Editing an antibody Fv against Caenorhabditis elegans thymidylate kinase

The surface this antibody covered on Caenorhabditis elegans thymidylate kinase (dtmk-1) lay toward the C-terminus, where a charged loop, neighbouring strands and parts of helices came together. All structures and outcomes were computed, with each effect reflecting how a predicted interface was rated rather than any measurement.

Target sequence: MATDQKRGLLIVFEGLDRSGKSTQAKRLVESINKKSTESGDASSSPSAVLQAFPDRSSSIGKLIDQYLRKEIDMDEHALHLLFSADRFSKNQMIRDNIAKGIDVICDRYCYSGVAYSLAKGLPEQWVRSSDVGLPKPDAVLFFDVSPEVAAQRGGFGEERLETATIQQKVAAVMPTLRDDAYWKTVNADGDLDSVEKNVFRIYENLDREKPFESLEKI

Starting antibody: VH: QITLKESGPTLVKPTQTLTLTCTVSGFTLSSYGVHWIRQPPGKALEWLGVIYSGGSTDYNAAFMSRLTITKDNSKNQVVLTMNNMDPVDTATYYCARKGYYGWGSYFDYWGQGTLVTVSS VL: DIQMTQSPSSLSASVGDRVTITCKASQDIYDYVAWYQQKPGKAPKLLIYDASNLETGVPDRFSGSGYGTDFTFTISSLQPEDIATYFCQQYDNYPLTFGQGTKLEIK

A model of the two together, with the target as the first chain:
């Protein structure tokens, strides 16, 4: 299908729990869509969409949600593969939106999947292989928050992966996944409004001169 | 004590290939990309290219036909290879590290630089 | 390529003077400008990034401002140790480009 629009961007938000990243992902999508409306674009289609992983509303995501809420147990290898399957279940939706010029803002992606499974001690090569073939993000915004600030932001340990022990292990793994060709580090210790301004500034400066065929795979 | 240090020949003949090594300490090449920048005598700095922490590269189009940047994470080394040297390539060559926060490539740490003279 | 035009090319000032150096970009680069100090025979040192953010450990007599195409670097009260060449760099788009520098001398 030929289009006059440049493709949309795949932008991934990663970070520890209570980094503010989910709030910032929602705010970014809202800001993009608000500015599109203000510029006189009367299209019924949004300019950006939010996709959280796990997608707790999908069939796969509901099973993951039961695990996270401590309603079921499952093997850690099975769980890892379910998180990966959840991402692949959205693969075509992501590609279709990008082809239409719609930005996709992901709240978590394969980097969370890898980091949590490595933190649990699963074999690294096996853990990294399951997401091969997903679309590569144009940018990963990594929300770097101090443990002290993260601890102040809410209840602790309500879901299965929210313990201090797991979060410490994830914090040690996450930097090993960084690639500064497309990872951008956000200082997330500031107030939500100042972080929002920085996030939007990073978004505005992302390169949009990419042809559709340049969307790479992991 | 983050450091970068350039090493290699200081004299190269025209048409020869220049190979420079940047050795880093105090940070890992798996976490930070490294850029090469040169400064001809009395002239502005010129950006040559980058190798990112994940191993991909970008080059200045003006040099990309004769420029290769590679690295060995285990040795903490980044290598610049530049073919077909010409006297106009005489410059001080620097390696530098991108700052941690934000968008874009500004450089928080630089090597001391090495002067490369290209002459017969 | 984005051209960075820096002025003046050289400057003499007295200790305690306010010093101002400018860079103009050939296109809108938002605030993606850094300023460096380079002393003779030494590597550049980062002073300011994102047009106005002071790098850790840099004295607060150094400041920067600007957005879009016009950028200003200021030393509020010149000190003897500030003798150097100062230059700007844009990082909005590749290739990364630098101003030609301003050589600052003390009278």
């Amino acid at each position: 299908m030929a289009t006059d629009q440049k493709r949309g961007l795949l932008i991934v938000f990663e970070g520890l729990d209570r980094s503010g990243k989910s709030t910032q992902a929602k705010r970014l999508v809202e800001s993009i869509n608000k500015k599109s409306t203000e510029s006189g674009d009367a299209s019924s289609s949004p300019s950006a969409v939010l996709q959280a992983f796990p997608d707790r509303s999908s069939s796969i995501g509901k099973l993951i949600d039961q695990y996270l809420r401590k309603e079921i147990d499952m093997d850690e290898h099975a769980l890892h593969l379910l998180f990966s399957a959840d991402r692949f279940s959205k693969n075509q939706m992501i590609r279709d939106n990008i082809a239409k010029g719609i930005d996709v803002i992901c709240d978590r992606y394969c980097y969370s999947g890898v980091a949590y499974s490595l933190a649990k001690g699963l074999p690294e090569q096996w853990v990294r292989s399951s997401d091969v073939g997903l679309p590569k993000p144009d940018a990963v915004l990594f929300f770097d928050v101090s443990p002290e600030v993260a601890a102040q932001r809410g209840g602790f340990g309500e879901e299965r992966l929210e313990t201090a022990t797991i979060q410490q292990k994830v914090a040690a793994v996450m930097p090993t996944l960084r690639d500064d060709a497309y990872w951008k580090t956000v200082n997330a210790d500031g107030d939500l409004d100042s972080v929002e301004k920085n996030v939007f500034r990073i978004y505005e400066n992302l390169d949009r001169e990419k042809p559709f065929e340049s969307l790479e795979k992991i | 004590q983050i450091t970068l240090k350039e090493s290699g020949p200081t004299l190269v003949k025209p048409t020869q290939t220049l190979t420079l090594t940047c050795t880093v300490s105090g940070f890992t090449l798996s976490s930070y990309g490294v850029h090469w920048i040169r400064q001809p005598p009395g002239k502005a700095l010129e950006w040559l290219g980058v190798i990112y922490s994940g191993g991909s590269t970008d080059y200045n189009a003006a040099f990309m036909s004769r420029l290769t940047i590679t690295k060995d994470n285990s040795k903490n080394q980044v290598v610049l290879t530049m073919n077909n040297m010409d006297p106009v390539d005489t410059a001080t060559y620097y390696c530098a590290r991108k700052g941690y926060y934000g968008w874009g490539s500004y450089f928080d740490y630089w090597g001391q630089g090495t002067l490369v003279t290209v002459s017969s | 390529d984005i051209q960075m035009t820096q002025s003046p090319s050289s400057l003499s000032a007295s200790v305690g003077d306010r010093v101002t150096i400018t860079c103009k970009a050939s296109q809108d680069i938002y605030d993606y400008v850094a300023w460096y100090q380079q002393k003779p025979g030494k590597a550049p040192k980062l002073l300011i990034y994102d047009a106005s953010n002071l790098e850790t450990g840099v004295p607060d007599r150094f400041s920067g401002s600007g957005y879009g195409t016009d950028f200003t670097f200021t030393i509020s009260s010149l000190q003897p140790e500030d003798i150097a060449t100062y230059f700007c760099q844009q990082y909005d788009n590749y290739p990364l480009t630098f101003g030609q520098g301003t050589k600052l001398e003390i009278k």

H: and L: mark the heavy and light chains, target residues have no prefix, and numbering is sequential along each chain. In the starting model, the first two heavy-chain loops hydrogen-bonded to R178, D179 and D180. CDR-H3 lay along the strand around T185, with H:W103 against K184, I202, N205 and L206, while L:D31 and L:Y32 met the helix at R201. Each mutant was made from, and compared with, the best design at that point, called the parent sequence.

The first mutant was H:T28→S/H:S53→T. H:T28 had no persistent contact, whereas H:S53 hydrogen-bonded to the backbone of R178 and D180. The result was a large predicted loss, and the complex could not be modelled reliably. Threonine keeps the hydroxyl, but its extra methyl may have crowded a closely fitted loop.

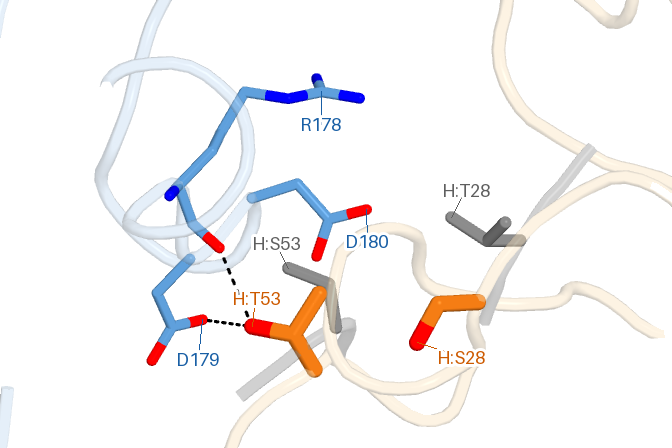
H:T28→S/H:S53→T is shown with old side chains in gray, new ones in orange, and target residues R178, D179 and D180 in blue. In every panel, a dashed line is a polar contact in that particular model; the discussion ignores those that don't recur across predictions.

H:T28→S/H:S30→R paired the same threonine edit with replacement of a serine that grazed R178. It came out slightly ahead in the prediction and became the parent sequence. H:S28 made no steady contact, H:R30 still only grazed R178, and H:W103 lost its packing on N205, so the contacts did not explain the gain.

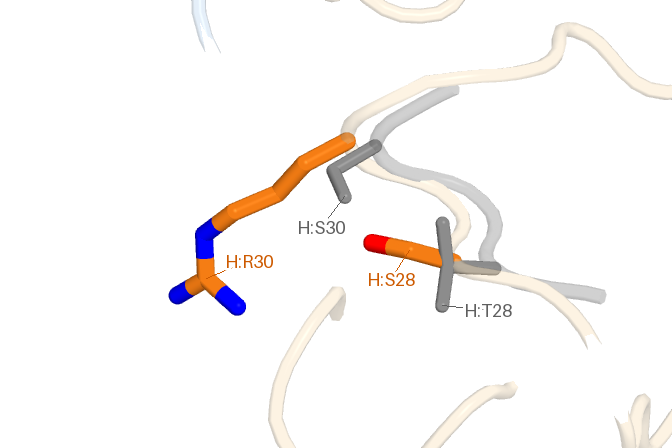
H:T28→S/H:S30→R is shown with no target residue near enough to draw.

H:Y32→A/H:Y100→K replaced two tyrosines. H:Y32 brushed R178 and D180, while H:Y100 hydrogen-bonded to D144 and lay against D144, R178 and T185. Computed binding went down sharply, leaving no dependable pose. Trading a broad ring for a positive charge near R178 was a plausible cause, although the alanine could also have removed support for the loops.

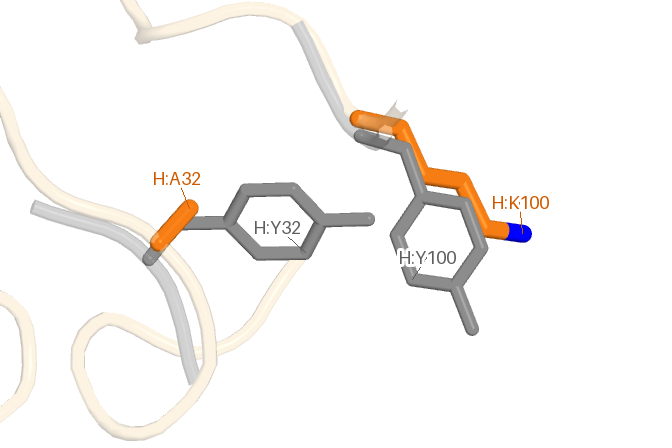
H:Y32→A/H:Y100→K is shown with the old binder laid onto the new pose and no target residue within drawing range.

In H:R30→S/L:D28→R, the outgoing arginine had only skimmed R178 and the aspartate had no stable target contact. The mutant underperformed badly in silico, and its placement was uncertain. Since H:S30 had been compatible with the starting complex, suspicion fell on the light-chain charge reversal, though no direct contact accounted for it.

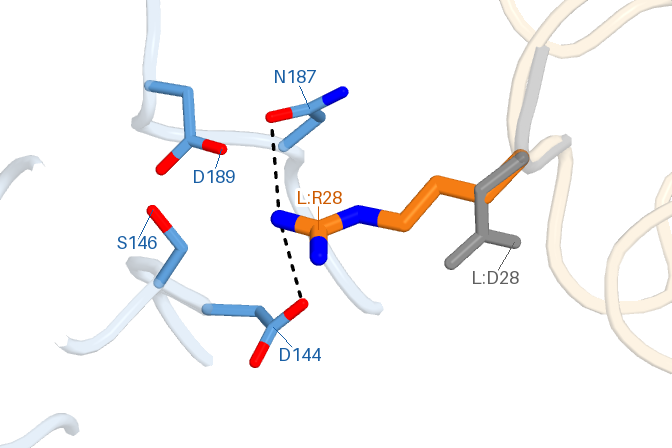
L:D28→R is shown with D144, S146, N187 and D189, the old binder laid onto the new pose.

H:R30→S/H:S105→A combined that reversion with an edit at a CDR-H3 serine that had no regular target partner. Computed binding was essentially unchanged, and the parent sequence stayed. H:S30 grazed R178, H:A105 found no partner, and H:W103 regained N205. Neither the arginine nor the H:S105 hydroxyl seemed important.

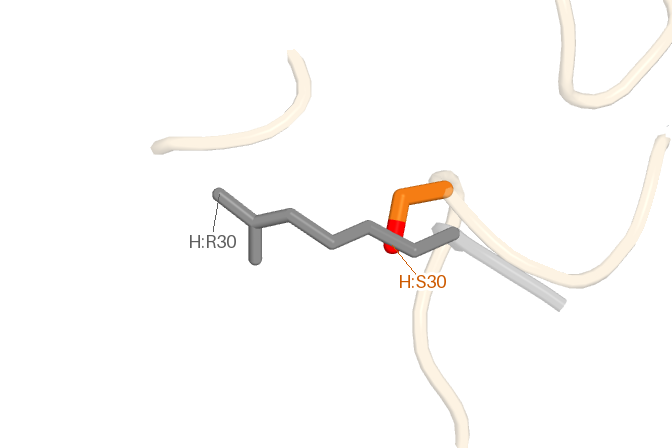
H:R30→S is shown without target residues, none being close enough.

H:R30→S/L:Y30→W added to the reversion a larger ring where L:Y30 had lightly touched N205. This came out behind in the prediction, even though L:W30 rested on E204 and H:W103 again reached N205. A bulky indole may have been a poor neighbour for a carboxylate that favors water.

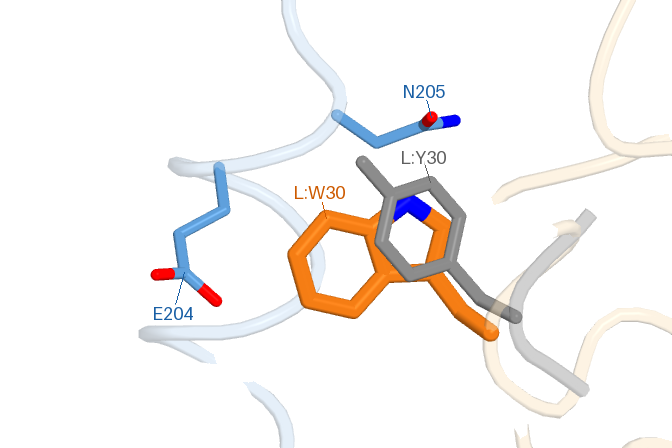
L:Y30→W is shown beside E204 and N205.

H:R30→S/L:D31→E joined the reversion to an edit at the aspartate that packed against R201 and formed a salt bridge with it. This gave a predicted gain, and both edits entered the parent sequence. L:E31 kept both interactions, and H:S30 brushed T176 and R178. Elsewhere, H:W103 gained a backbone hydrogen bond to K184 and packing on N205, and L:Y30 reached R208. Glutamate's extra methylene may have preserved the charge pair while letting nearby loops settle.

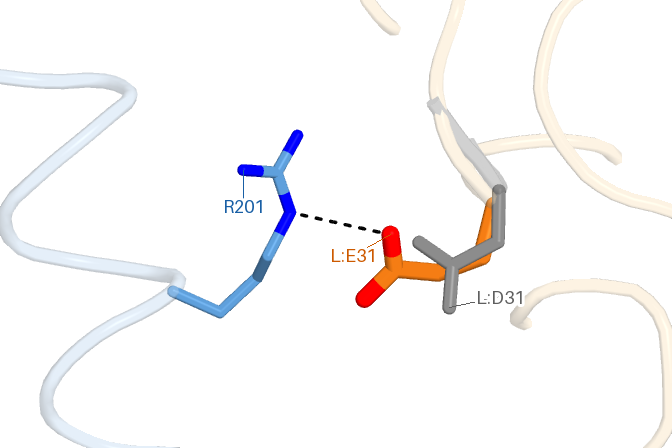
L:D31→E is shown with R201.

H:G102→L/L:E31→D shortened that acid again and replaced a glycine whose backbone hydrogen-bonded to the backbone of T185. The predicted loss was large, and no convincing pose emerged. Such close pairing of main chains probably left no room for leucine, although the edit was not tested alone.

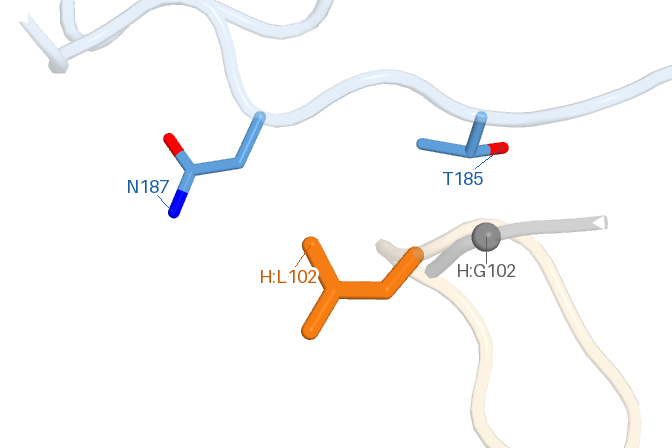
H:G102→L is shown near T185 and N187.

H:S105→N/L:E31→D changed the noncontacting serine along with the glutamate paired to R201. It finished about level in the prediction and was not kept. H:N105 made no lasting contact, and L:D31 still held R201. Hydrogen bonds from H:S31 to P175 and H:W103 to K184 disappeared, as did H:Y101 packing on V186, but H:K98 settled against D180 and L:Y67 against R201. These shifts may have offset one another.

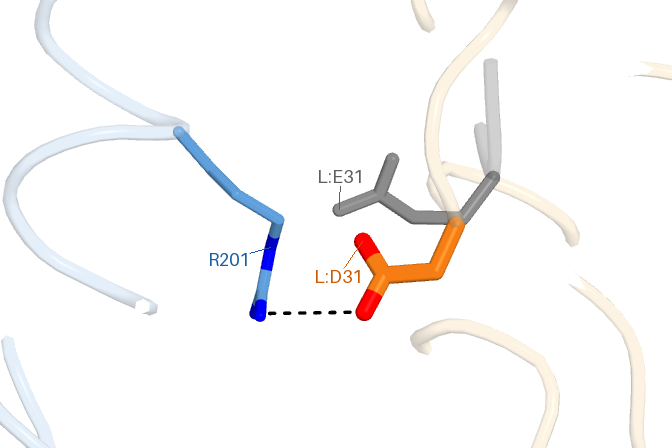
L:E31→D is shown next to R201.

H:D58→E/L:E31→D lengthened a CDR-H2 acid with no steady target contact while shortening the one at R201. Computed binding went down. H:E58 remained unengaged, and L:D31 kept its salt bridge but lost its packing. L:D50 gained a bridge to R201, but L:Y30 and L:D92 let go of R208, and H:W103 lost its hydrogen bond to K184. A looser light-chain fit was a possible cause, attributable to neither edit alone.

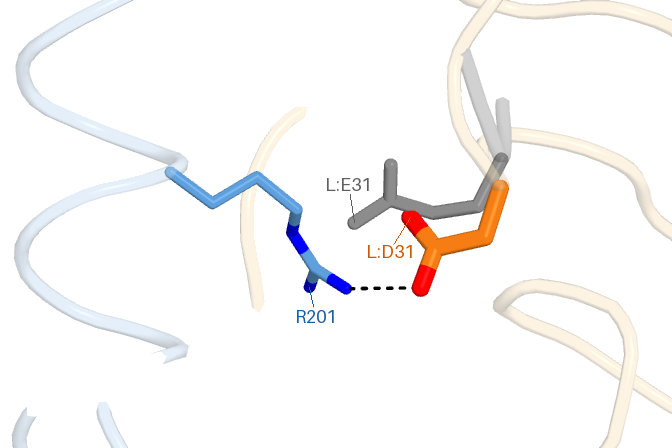
L:E31→D is shown with target residue R201.

In H:S31→Y/L:E31→D, the same shortening accompanied replacement of a serine hydrogen-bonded to the P175 backbone. The mutant came out far behind in the prediction. H:Y31 lay against P175 and T176 and made a backbone hydrogen bond to R178, and H:Y101 gained one to D144. However, the P175 bond was gone, L:D31 kept only its salt bridge, and the light-chain contacts with R208 were lost. The ring's added packing apparently could not make up for these losses.

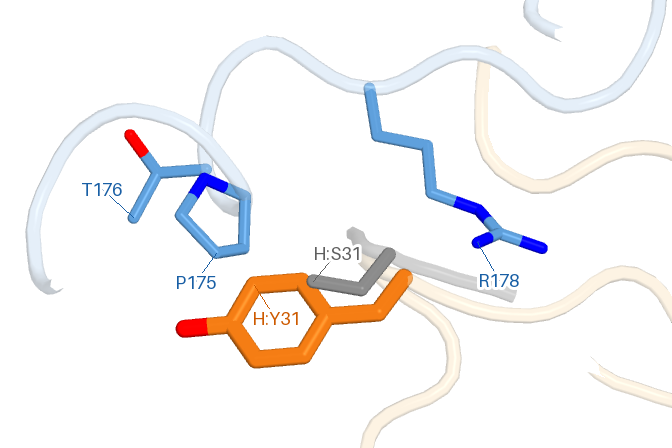
H:S31→Y is shown with P175, T176 and R178.

L:N53→Y/L:Y91→H altered two residues without persistent target contacts. It outperformed the parent sequence in silico and replaced it. Neither new side chain engaged the target. H:Y101 took over the D144 hydrogen bond from H:Y100 and packed there too, while the H:W103 hydrogen bond to K184 and L:Y32 packing on N205 were lost. The benefit looked indirect, perhaps arising from how the light chain supported CDR-H3.

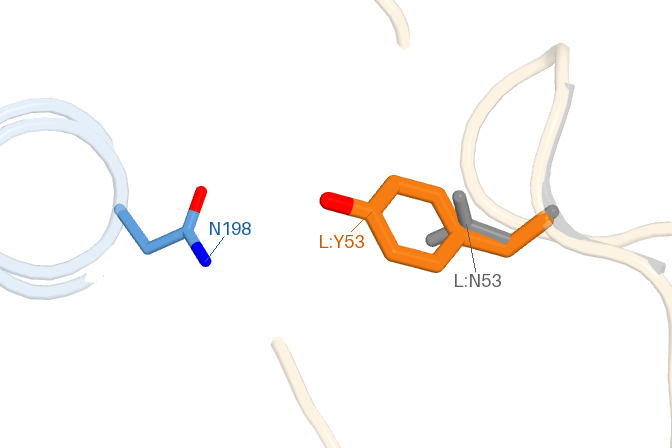
L:N53→Y is shown near N198.

L:Y53→N then reverted only the noncontacting tyrosine. Computed binding hardly moved, and the parent sequence kept L:Y53. The asparagine likewise found no partner, and H:S31 lost its bond to P175. Tyrosine thus appeared dispensable, which pointed to L:H91 as the source of the preceding gain.

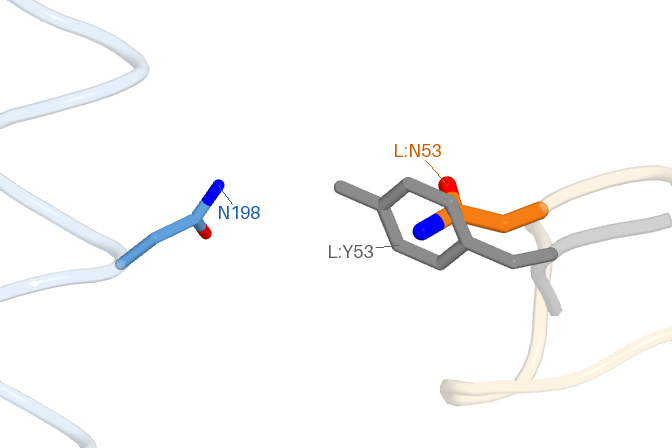
L:Y53→N is shown alongside N198.

L:E31→D/L:Y53→R/L:H91→Y changed the acid at R201 and both of those noncontacting positions. A large predicted loss followed. L:D31 retained just the salt bridge, L:R53 grazed N198, and L:Y91 made no steady contact. H:S31 lost its P175 bond, and H:K98 now sat near the like charge of R178 instead of K184. Removing the histidine may have disturbed CDR-H3, though the accompanying edits left that uncertain.

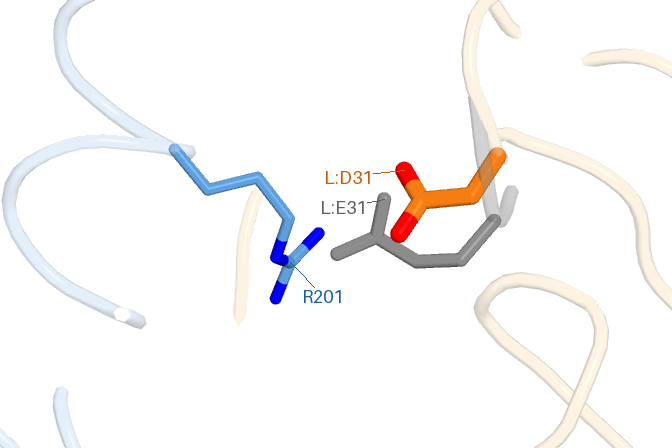
L:E31→D is shown in close-up with R201.

H:S105→D/L:E31→D/L:Y53→R repeated two of those edits, kept the histidine, and put an acid in place of the unengaged CDR-H3 serine. It roughly matched the parent sequence in silico and was not adopted. H:D105 had no stable contact, L:D31 bridged to R201, L:R53 hydrogen-bonded to N198, and H:Y101 lost its packing on D144. The contrast with the previous mutant supported a role for L:H91, although compensation by H:D105 remained possible.

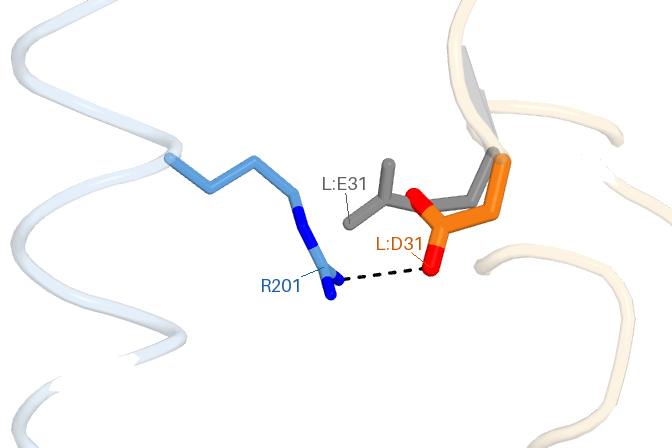
L:E31→D is shown together with R201.

The best design carried H:T28→S/L:D31→E/L:N53→Y/L:Y91→H. It came out far ahead of the starting antibody in the prediction, with a confidently modelled interface.

Final antibody: VH: QITLKESGPTLVKPTQTLTLTCTVSGFSLSSYGVHWIRQPPGKALEWLGVIYSGGSTDYNAAFMSRLTITKDNSKNQVVLTMNNMDPVDTATYYCARKGYYGWGSYFDYWGQGTLVTVSS VL: DIQMTQSPSSLSASVGDRVTITCKASQDIYEYVAWYQQKPGKAPKLLIYDASYLETGVPDRFSGSGYGTDFTFTISSLQPEDIATYFCQQHDNYPLTFGQGTKLEIK

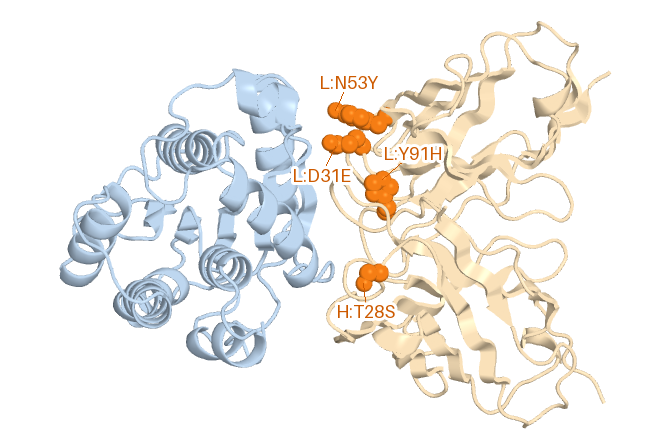
The whole final complex is shown with the target in pale blue, the binder in pale orange, and side chains that differ from the start as orange spheres.

For this target, the predictions favored small residues wherever hydrogen bonds involved a closely approaching backbone: H:S31, H:G33, H:S53 and H:G54 along P175 to D180, and H:G102 against T185. Aromatic side chains supplied the surrounding packing, with H:Y52 on D180 and A181, H:Y100 and H:Y101 across R178, D144 and the T185 strand, and H:W103 against K184, N205 and L206. R201 was best served by an acid at L:31, flanked by L:Y32 and L:Y67, with glutamate apparently preferred although aspartate kept pace in some combinations. Histidine at L:91 seemed to help indirectly, while H:30, H:105 and L:53 tolerated variation. On the evidence of combined edits, the predictions argued against added bulk at H:31, H:53, H:102 or L:30, removing H:Y32 and H:Y100 together, and placing a positive charge at L:28.